Editing a minibinder against a CC2985 family antidote protein

The target is a putative addiction module antidote protein of the CC2985 family, from Cyanophyceae.

Target sequence: MNISLTPTQQEFIRATVNRGRYASEGEVVAAALQLLEDREKRYQEKLAELQEKITVGIESLDRGEGIDGETALRDLREKIISRSQEQ

Starting binder: MDVSEILDILQEILQRMEKKGGKLSEELLSAMEELVEMLAEVARENGEEEDEVLKELVDEMEEFKDRVEKKMRR

Structure prediction before any mutation:
């Protein structure tokens, strides 16, 4: 496997070893890959939980247990807009 | 994970609401709120502009509202 690193990436790895947290450049790369794997696993687990909730919610709609979606979405849209205005 | 995956799921929920006359369940609303938080988090971690991603979602919600309003004006 051939991997090309930018000069900035190479300097970051070297500096990280020099700070003393890792014994080698290989350990820095391994730690970074572990963080990426953990992040992806966390998102996939959360998505699986949400997909189950979505299934339950669709069944609730099919039973006629719905609420007014326009009001709920308006409130949600306002929350999203507020989030953006905080910068 | 890609912000487009999260946006696709949100759009699917909106489409199902449209088929149900604009109704939503409490479970679907809760899922949408969590997906919005996840969308913002993923955008930040991927180095994307969070505001642009959230604006795309807001635009989709507005298009949904317009479609539902046209159907209810019959």
């Amino acid at each position: 496997m051939n991997i090309s690193l930018t000069p900035t990436q190479q300097e970051f790895i070297r500096a990280t070893v020099n700070r003393g947290r890792y014994a080698s450049e290989g350990e820095v790369v391994a730690a970074a890959l572990q963080l990426l794997e953990d992040r992806e696993k966390r998102y996939q687990e959360k998505l699986a939980e949400l997909q189950e909730k979505i299934t339950v919610g669709i069944e609730s709609l099919d039973r006629g247990e719905g609420i007014d979606g326009e009001t709920a979405l308006r409130d949600l849209r306002e929350k999203i807009i507020s989030r953006s205005q905080e910068q | 994970m890609d912000v487009s995956e999260i946006l696709d799921i949100l759009q699917e929920i909106l489409q199902r609401m449209e088929k149900k006359g604009g109704k939503l369940s409490e479970e679907l609303l809760s899922a949408m709120e969590e997906l919005v938080e996840m969308l913002a988090e993923v955008a930040r971690e991927n180095g994307e502009e969070e505001d642009e991603v959230l604006k795309e979602l807001v635009d989709e919600m507005e298009e949904f509202k317009d479609r539902v309003e046209k159907k209810m004006r019959r």

Every structure and outcome here is computed, and none has been confirmed by experiment.

The first candidate changes the binder's leucine 14 to isoleucine, methionine 17 to tyrosine and glutamate 34 to phenylalanine. On the target, Leu14 grazes Leu73, Met17 rests on Gly69 and Leu73, and Glu34 pairs with Lys46 and Lys53. Predicted recognition of the target is poorer, so the starting design remains the parent, the design that receives the next edits. Ile14 has no steady contact, Tyr17 keeps methionine's partners, and Phe34 trades salt bridges for packing on the target's Lys46, Glu49 and Leu50. Any of these edits could be responsible.

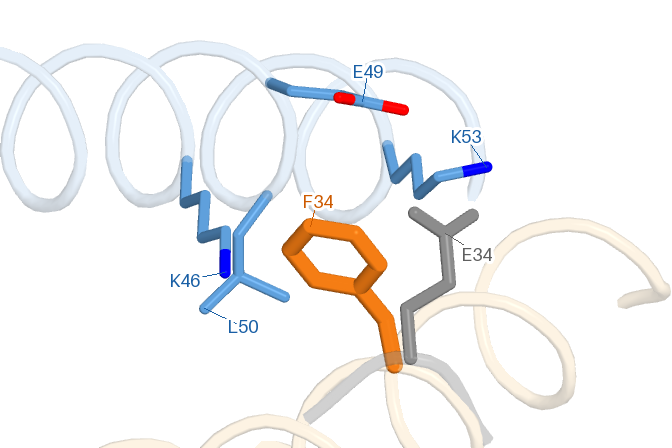
Glutamate 34 to phenylalanine beside the target's Lys46, Glu49, Leu50 and Lys53, with the old side chain gray, the new one orange and target residues blue. These views use one predicted model apiece and draw its polar contacts as dashes; the text goes by what most predictions agree on, which may be fewer bonds.

Next come methionine 38 to phenylalanine and valine 58 to glutamate. Met38 lies against the target's Tyr43, and Val58 against its Arg77 and Ile80. Predicted binding is on par with that of the parent, which stays. Phe38 adds the target's Lys46, while Glu58 shifts from Ile80 to Ile81, so both sites seem adaptable.

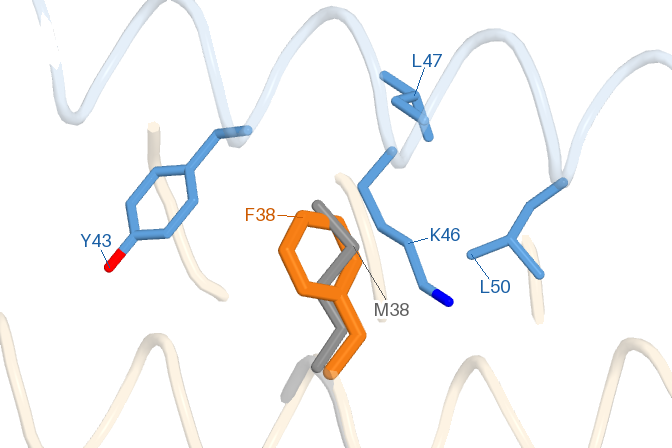
Methionine 38 to phenylalanine, with the target's Tyr43, Lys46, Leu47 and Leu50.

Another candidate takes methionine 1 to proline and glutamate 26 to proline. Met1 touches the target's Tyr43 and Leu47 and hydrogen-bonds through backbone to its Glu40, while Glu26 only brushes its Ile67. The model reports unaltered binding, and the parent stands. Pro1 retains only the target's Tyr43 and Pro26 has no steady partner, suggesting that the lost contacts matter little.

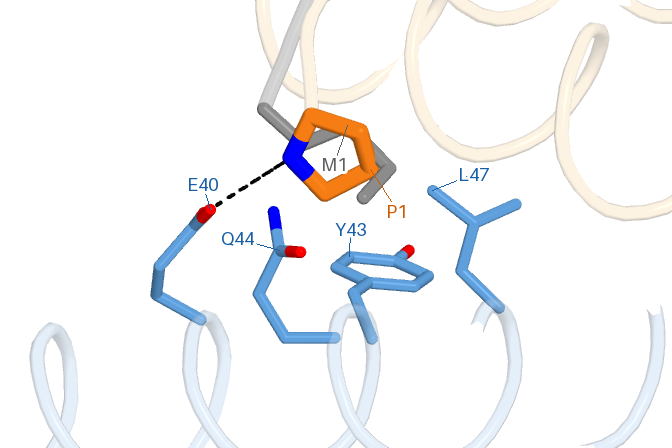
Methionine 1 to proline, with the target's Glu40, Tyr43, Gln44 and Leu47.

Methionine 38 to tryptophan is paired with leucine 54 to tyrosine. Met38 contacts the target's Tyr43, and Leu54 its Ile80 and Arg83. These edits would seem to leave predicted affinity where it was, and neither is kept. Trp38 spreads onto the target's Lys46, Leu47 and Leu50, and Tyr54 reaches its Ser84. Losses elsewhere, including the binder's salt bridge to Lys46 from Glu34, may offset the added packing.

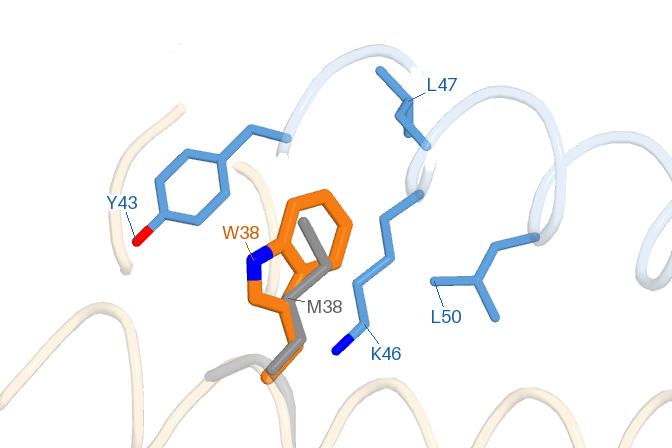
Methionine 38 to tryptophan, with the target's Tyr43, Lys46, Leu47 and Leu50.

The next candidate combines methionine 17 to alanine, leucine 24 to arginine and glutamate 50 to serine. Met17 covers the target's Gly69 and Leu73, the loop residue Leu24 shares a backbone hydrogen bond with its Ile67, and Glu50 pairs with its Arg83. Predicted recognition is far poorer, and the edits are dropped. The model cannot place this binder reliably, so new contacts are unknown. Reduced packing, a charge near nonpolar surface and a lost salt bridge are all possible causes.

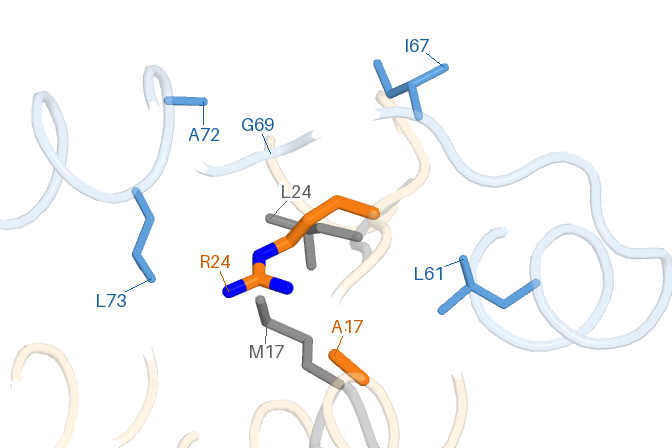
Leucine 24 to arginine and methionine 17 to alanine, with the target's Leu61, Ile67, Gly69, Ala72 and Leu73.

Methionine 1 to serine comes with serine 25 to arginine and alanine 31 to glutamate. On the target, Met1 meets Glu40, Tyr43 and Leu47, Ser25 sits on Gly57 and Leu61, and Ala31 lies against Lys53. Modelled binding is much worse than that of the parent, which is retained. Ser1 loses its contacts, Arg25 adds a hydrogen bond to the target's Ser60, and Glu31 presses on its Leu50 and Ile54. Burying a carboxylate against these greasy side chains may be costly, though that edit is not isolated.

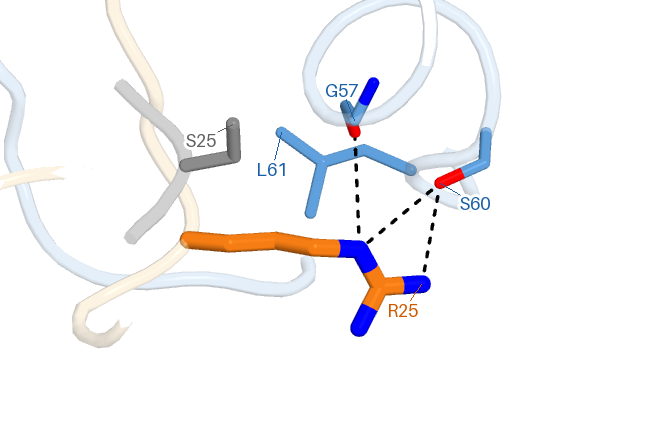
Serine 25 to arginine, with the target's Gly57, Ser60 and Leu61.

The following edits are methionine 32 to leucine and glutamate 45 to aspartate. Met32 packs against the target's Leu73 and Leu76, while Glu45 forms a salt bridge with its Arg39 and a hydrogen bond with its Tyr43. The prediction is unaltered binding, so the parent stays. Leu32 only skims the two leucines, and Asp45 keeps the hydrogen bond without the salt bridge. Slightly shorter side chains of similar chemistry appear acceptable.

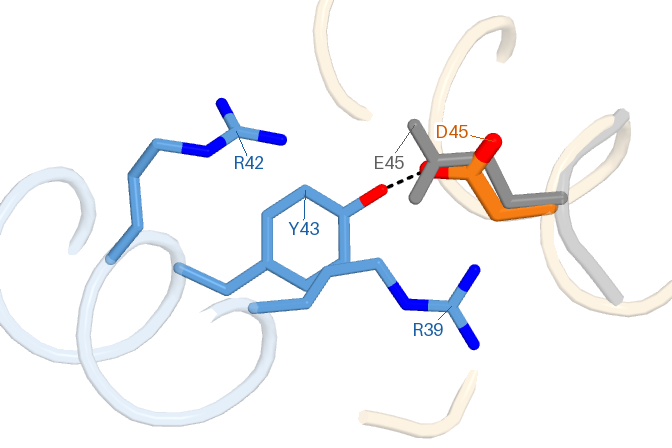
Glutamate 45 to aspartate, with the target's Arg39, Arg42 and Tyr43.

Leucine 24 to tyrosine is tried with glutamate 41 to proline and glutamate 45 to arginine. Leu24 bonds to the backbone of the target's Ile67, and Glu41 and Glu45 pair with its Arg42 and Arg39, respectively. Predicted affinity ends up far lower, and the candidate is discarded. No trustworthy arrangement of the complex emerges. Proline may disrupt the binder's second helix, Arg45 may repel the target's arginines, and Tyr24 may crowd the loop.

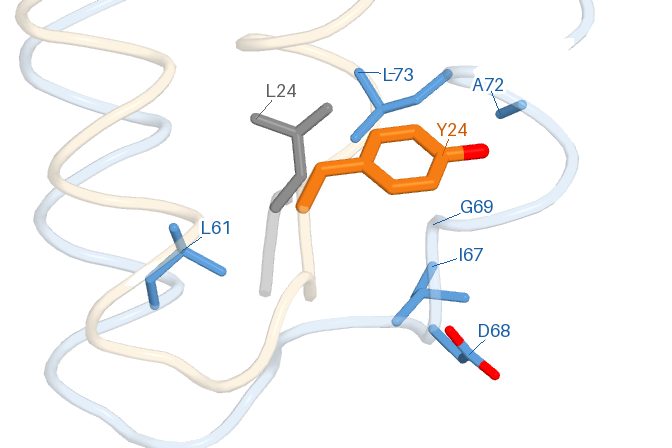
Leucine 24 to tyrosine, with the target's Leu61, Ile67, Asp68, Gly69, Ala72 and Leu73.

Lysine 23 to arginine accompanies glutamate 27 to leucine. Lys23 touches the target's Gly66, and Glu27 its Val56 and Gly57. Recognition is predicted to be intact, with no change of parent. Arg23 adds hydrogen bonds to the target's backbone at Gly64 and Gly66, and Leu27 keeps only Val56. The new bonds may do little more than replace bonds to water.

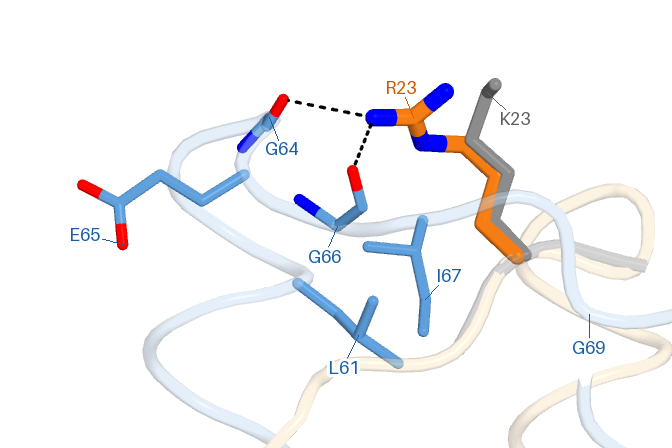
Lysine 23 to arginine, with the target's Leu61, Gly64, Glu65, Gly66, Ile67 and Gly69.

In the binder's third helix, the edits are glutamate 62 to alanine and phenylalanine 64 to leucine. Glu62 pairs with the target's Arg77, and Phe64 rests on its Leu73. Computed binding matches that of the parent, which remains. Both replacements only graze those partners, but a new salt bridge from the binder's Lys65 to the target's Glu70 may compensate.

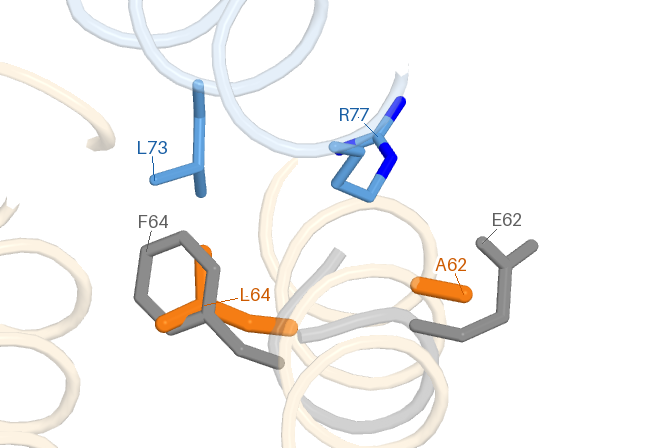
Glutamate 62 to alanine and phenylalanine 64 to leucine, with the target's Leu73 and Arg77.

The same helix receives leucine 57 to valine and valine 68 to threonine. Leu57 contacts the target's Ile80, while Val68 has no steady partner. The model again gives unaltered binding, and neither edit is kept. Val57 hardly reaches the target's Ile80 and Thr68 remains uninvolved. Other binder residues around that isoleucine probably supply enough packing.

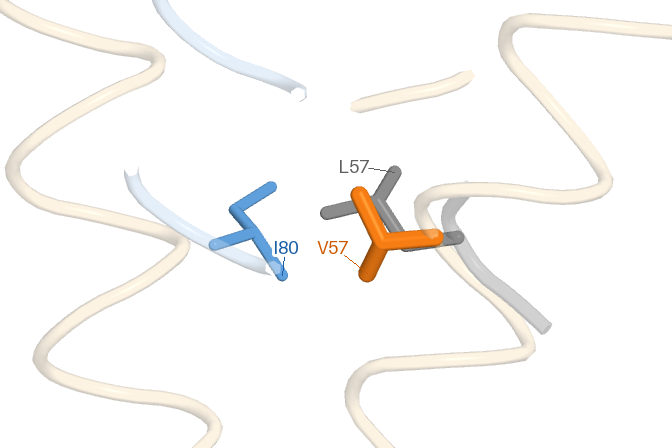
Leucine 57 to valine, with the target's Ile80.

Alanine 31 to tryptophan goes with glutamate 33 to valine. Ala31 sits against the target's Lys53, and Glu33 forms a salt bridge with its Lys79. The pair leaves predicted affinity much lower and is dropped. Trp31 contacts the target's Lys53 and Ile54, and Val33 its Leu76 and Lys79, while the binder's Ser25 loses its hold on Gly57 and Leu61. Both candidates that enlarge position 31 fare badly, suggesting little room there, though the lost salt bridge may contribute.

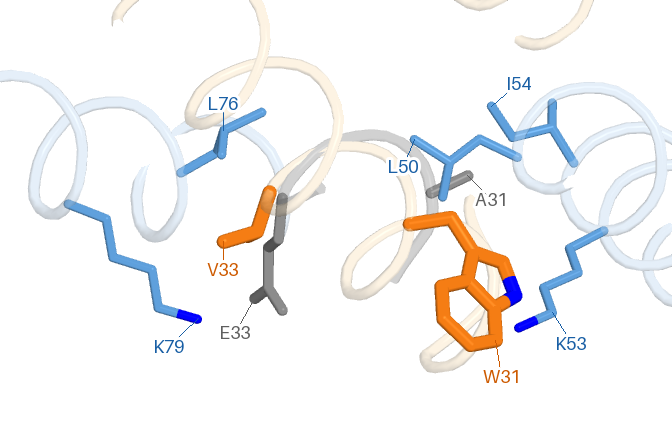
Alanine 31 to tryptophan and glutamate 33 to valine, with the target's Leu50, Lys53, Ile54, Leu76 and Lys79.

The next candidate has methionine 1 to serine, leucine 24 to isoleucine and valine 42 to threonine. On the target, Met1 touches Glu40, Tyr43 and Leu47, Leu24 bonds to the Ile67 backbone, and Val42 lies on Tyr43. Predicted recognition is better, and this candidate becomes the parent. Ile24 keeps the backbone bond and adds packing on the target's Ile67 and Gly69. Ser1 disengages and Thr42 only brushes the target's Tyr43, which the binder's Asp2 now contacts. A compact hydrophobic residue may suit position 24 better than arginine or tyrosine, but the three edits share the credit.

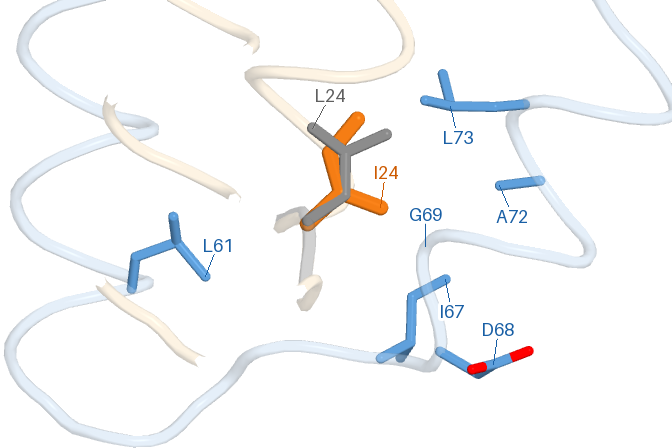
Leucine 24 to isoleucine, with the target's Leu61, Ile67, Asp68, Gly69, Ala72 and Leu73.

This parent receives glutamate 27 to proline and methionine 61 to leucine. Glu27 touches the target's Val56 and Gly57, and Met61 spans its Leu73, Leu76 and Arg77. Expected binding is level with that of the parent, which stays. Pro27 keeps both partners, and proline is often tolerated near the start of a helix. Leu61 retains only the target's Arg77, and the contacts do not explain why this costs so little.

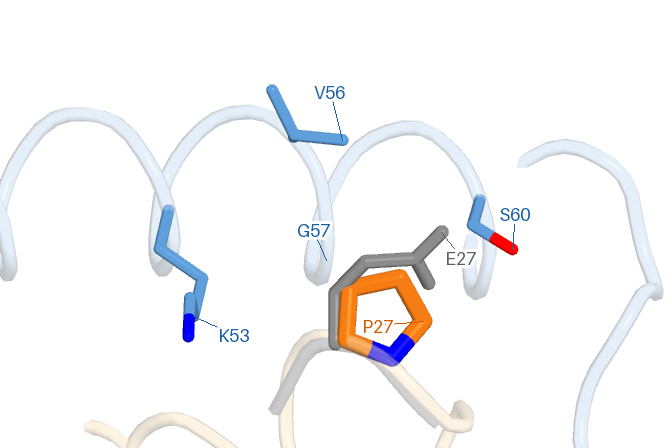
Glutamate 27 to proline, with the target's Lys53, Val56, Gly57 and Ser60.

Aspartate 2 to lysine is combined with glutamate 34 to phenylalanine. Asp2 touches the target's Tyr43 and lies near its like-charged Glu40, while Glu34 pairs with its Lys46 and Lys53 and touches Leu50. The model predicts improved binding, and this candidate is the new parent. Lys2 forms a salt bridge with the target's Glu40, despite sitting near its Arg39. Phe34 lies across the target's Lys46, Glu49, Leu50 and Lys53, whose carbon chains offer nonpolar surface. Since Phe34 also appeared in the poorer first candidate, the gain may come from the charge reversal, or the earlier companion edits may have masked a benefit.

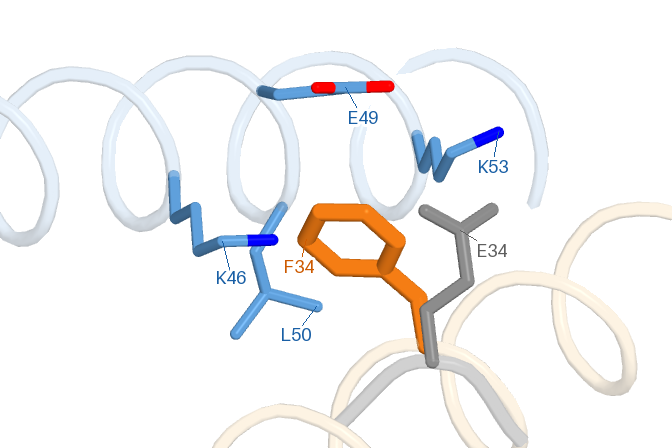
Glutamate 34 to phenylalanine, with the target's Lys46, Glu49, Leu50 and Lys53.

Methionine 38 to phenylalanine and valine 58 to glutamate return, joined by phenylalanine 64 to serine. On the target, Met38 now contacts Tyr43, Lys46, Leu47 and Leu50, Val58 touches Arg77 and Ile80, and Phe64 meets Leu73. Predicted affinity seems to stay where it was, and so does the parent. Phe38 keeps the same partners, Glu58 rests on the target's Ile80 and Ile81, and Ser64 loses contact. The binder's Ile24 and Leu29 now reach Leu73, perhaps making the ring at 64 dispensable.

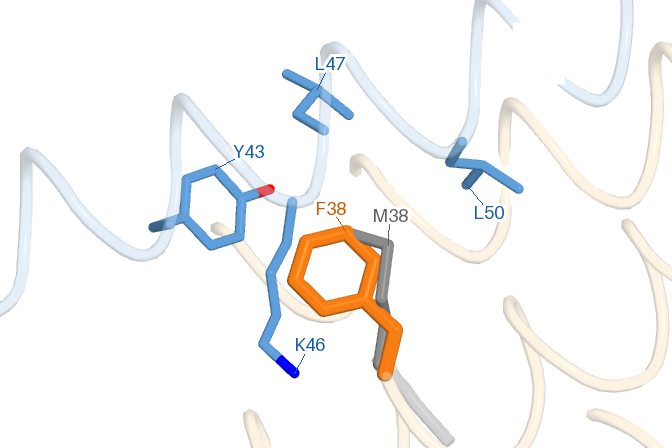
Methionine 38 to phenylalanine, with the target's Tyr43, Lys46, Leu47 and Leu50.

Glutamate 50 to serine is paired with phenylalanine 64 to isoleucine. Glu50 forms a salt bridge with the target's Arg83, and Phe64 touches its Leu73. Predicted recognition is poorer, so the parent is retained. Neither new residue holds a steady contact. Because leucine and serine were tolerated at 64, and Ser50 appeared in an earlier losing candidate, the missing salt bridge is the likelier cause.

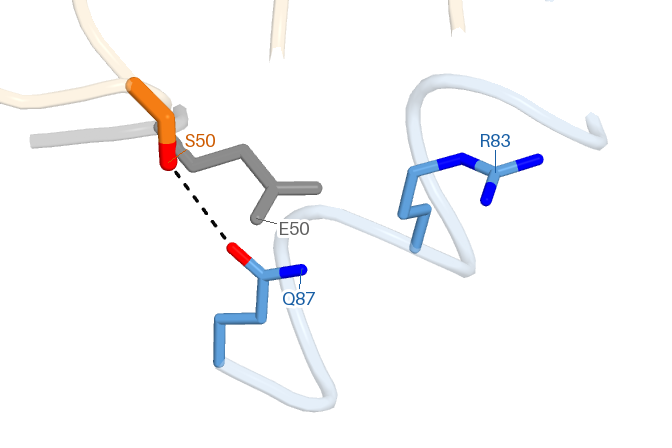
Glutamate 50 to serine, with the target's Arg83 and Gln87.

Another candidate carries glutamate 26 to proline, leucine 54 to methionine and valine 68 to isoleucine. Glu26 brushes the target's Ile67, Leu54 contacts its Ile80, and Val68 has no steady partner. Modelled binding is comparable to that of the parent, which stands. Pro26 skims the target's Glu65, Met54 keeps its Ile80, and Ile68 stays clear. Methionine probably supplies much the same nonpolar surface as leucine.

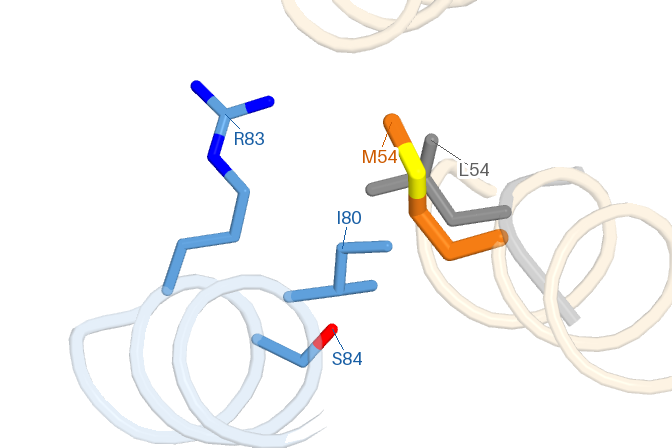
Leucine 54 to methionine, with the target's Ile80, Arg83 and Ser84.

Glutamate 37 to alanine comes with glutamate 45 to proline and leucine 54 to alanine. Glu37 pairs with the target's Arg83, Glu45 pairs with its Arg39, and Leu54 rests on its Ile80. The prediction is impaired binding, and the edits are dropped. Ala37 and Pro45 have no steady contacts, and Ala54 only grazes the target's Ile80 and Ser84. Lost charge pairing, thinner packing and a proline in the helix could each contribute.

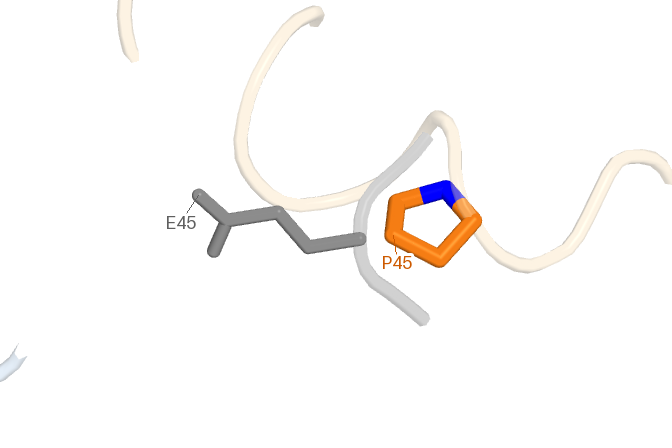
Glutamate 45 to proline, with the old binder laid onto the new pose and no target residue close enough to draw.

The best design overall carries methionine 1 to serine, aspartate 2 to lysine, leucine 24 to isoleucine, glutamate 34 to phenylalanine and valine 42 to threonine. It is predicted to bind better than the starting design, with a confidently modelled interface.

Final binder: SKVSEILDILQEILQRMEKKGGKISEELLSAMEFLVEMLAETARENGEEEDEVLKELVDEMEEFKDRVEKKMRR

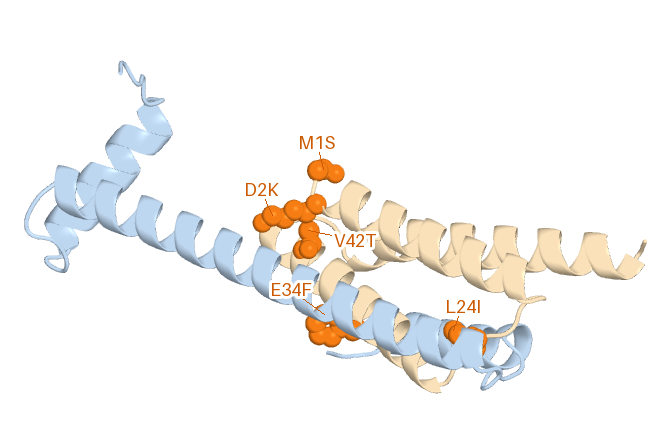
The whole final complex, with the target pale blue, the binder pale orange and side chains that differ from the start as orange spheres.

The predictions favor a hydrophobic binder face edged with matching charges. The binder's Ile9, Ile13, Leu28 and Leu35 cover the target's Leu50, Ile54 and Ile58, while Met17, Met32, Val36 and Leu54 cover its Leu73, Leu76 and Ile80. Several of these were never edited, so their role rests on the modelled structure. Between the binder's first two helices, Gly22 and Ile24 bond to the target's backbone at Gly69 and Ile67.

Among edited binder positions, the predictions favor a compact hydrophobic residue at 24, alanine at 31, and sizeable nonpolar or aromatic side chains at 38 and 54. They favor lysine at 2, facing the target's Glu40, together with phenylalanine at 34, and acids at 37, 41, 45 and 50, facing the target's arginines. Binder positions 26, 27, 58, 64 and 68 look permissive. They weigh against enlarging 31, replacing Met17 with alanine or tyrosine, putting arginine or tyrosine at 24, placing proline at 41 or 45, and removing the acids that meet the target's Arg83. Each preference comes from edits made in groups, so it remains an inference about the individual residue.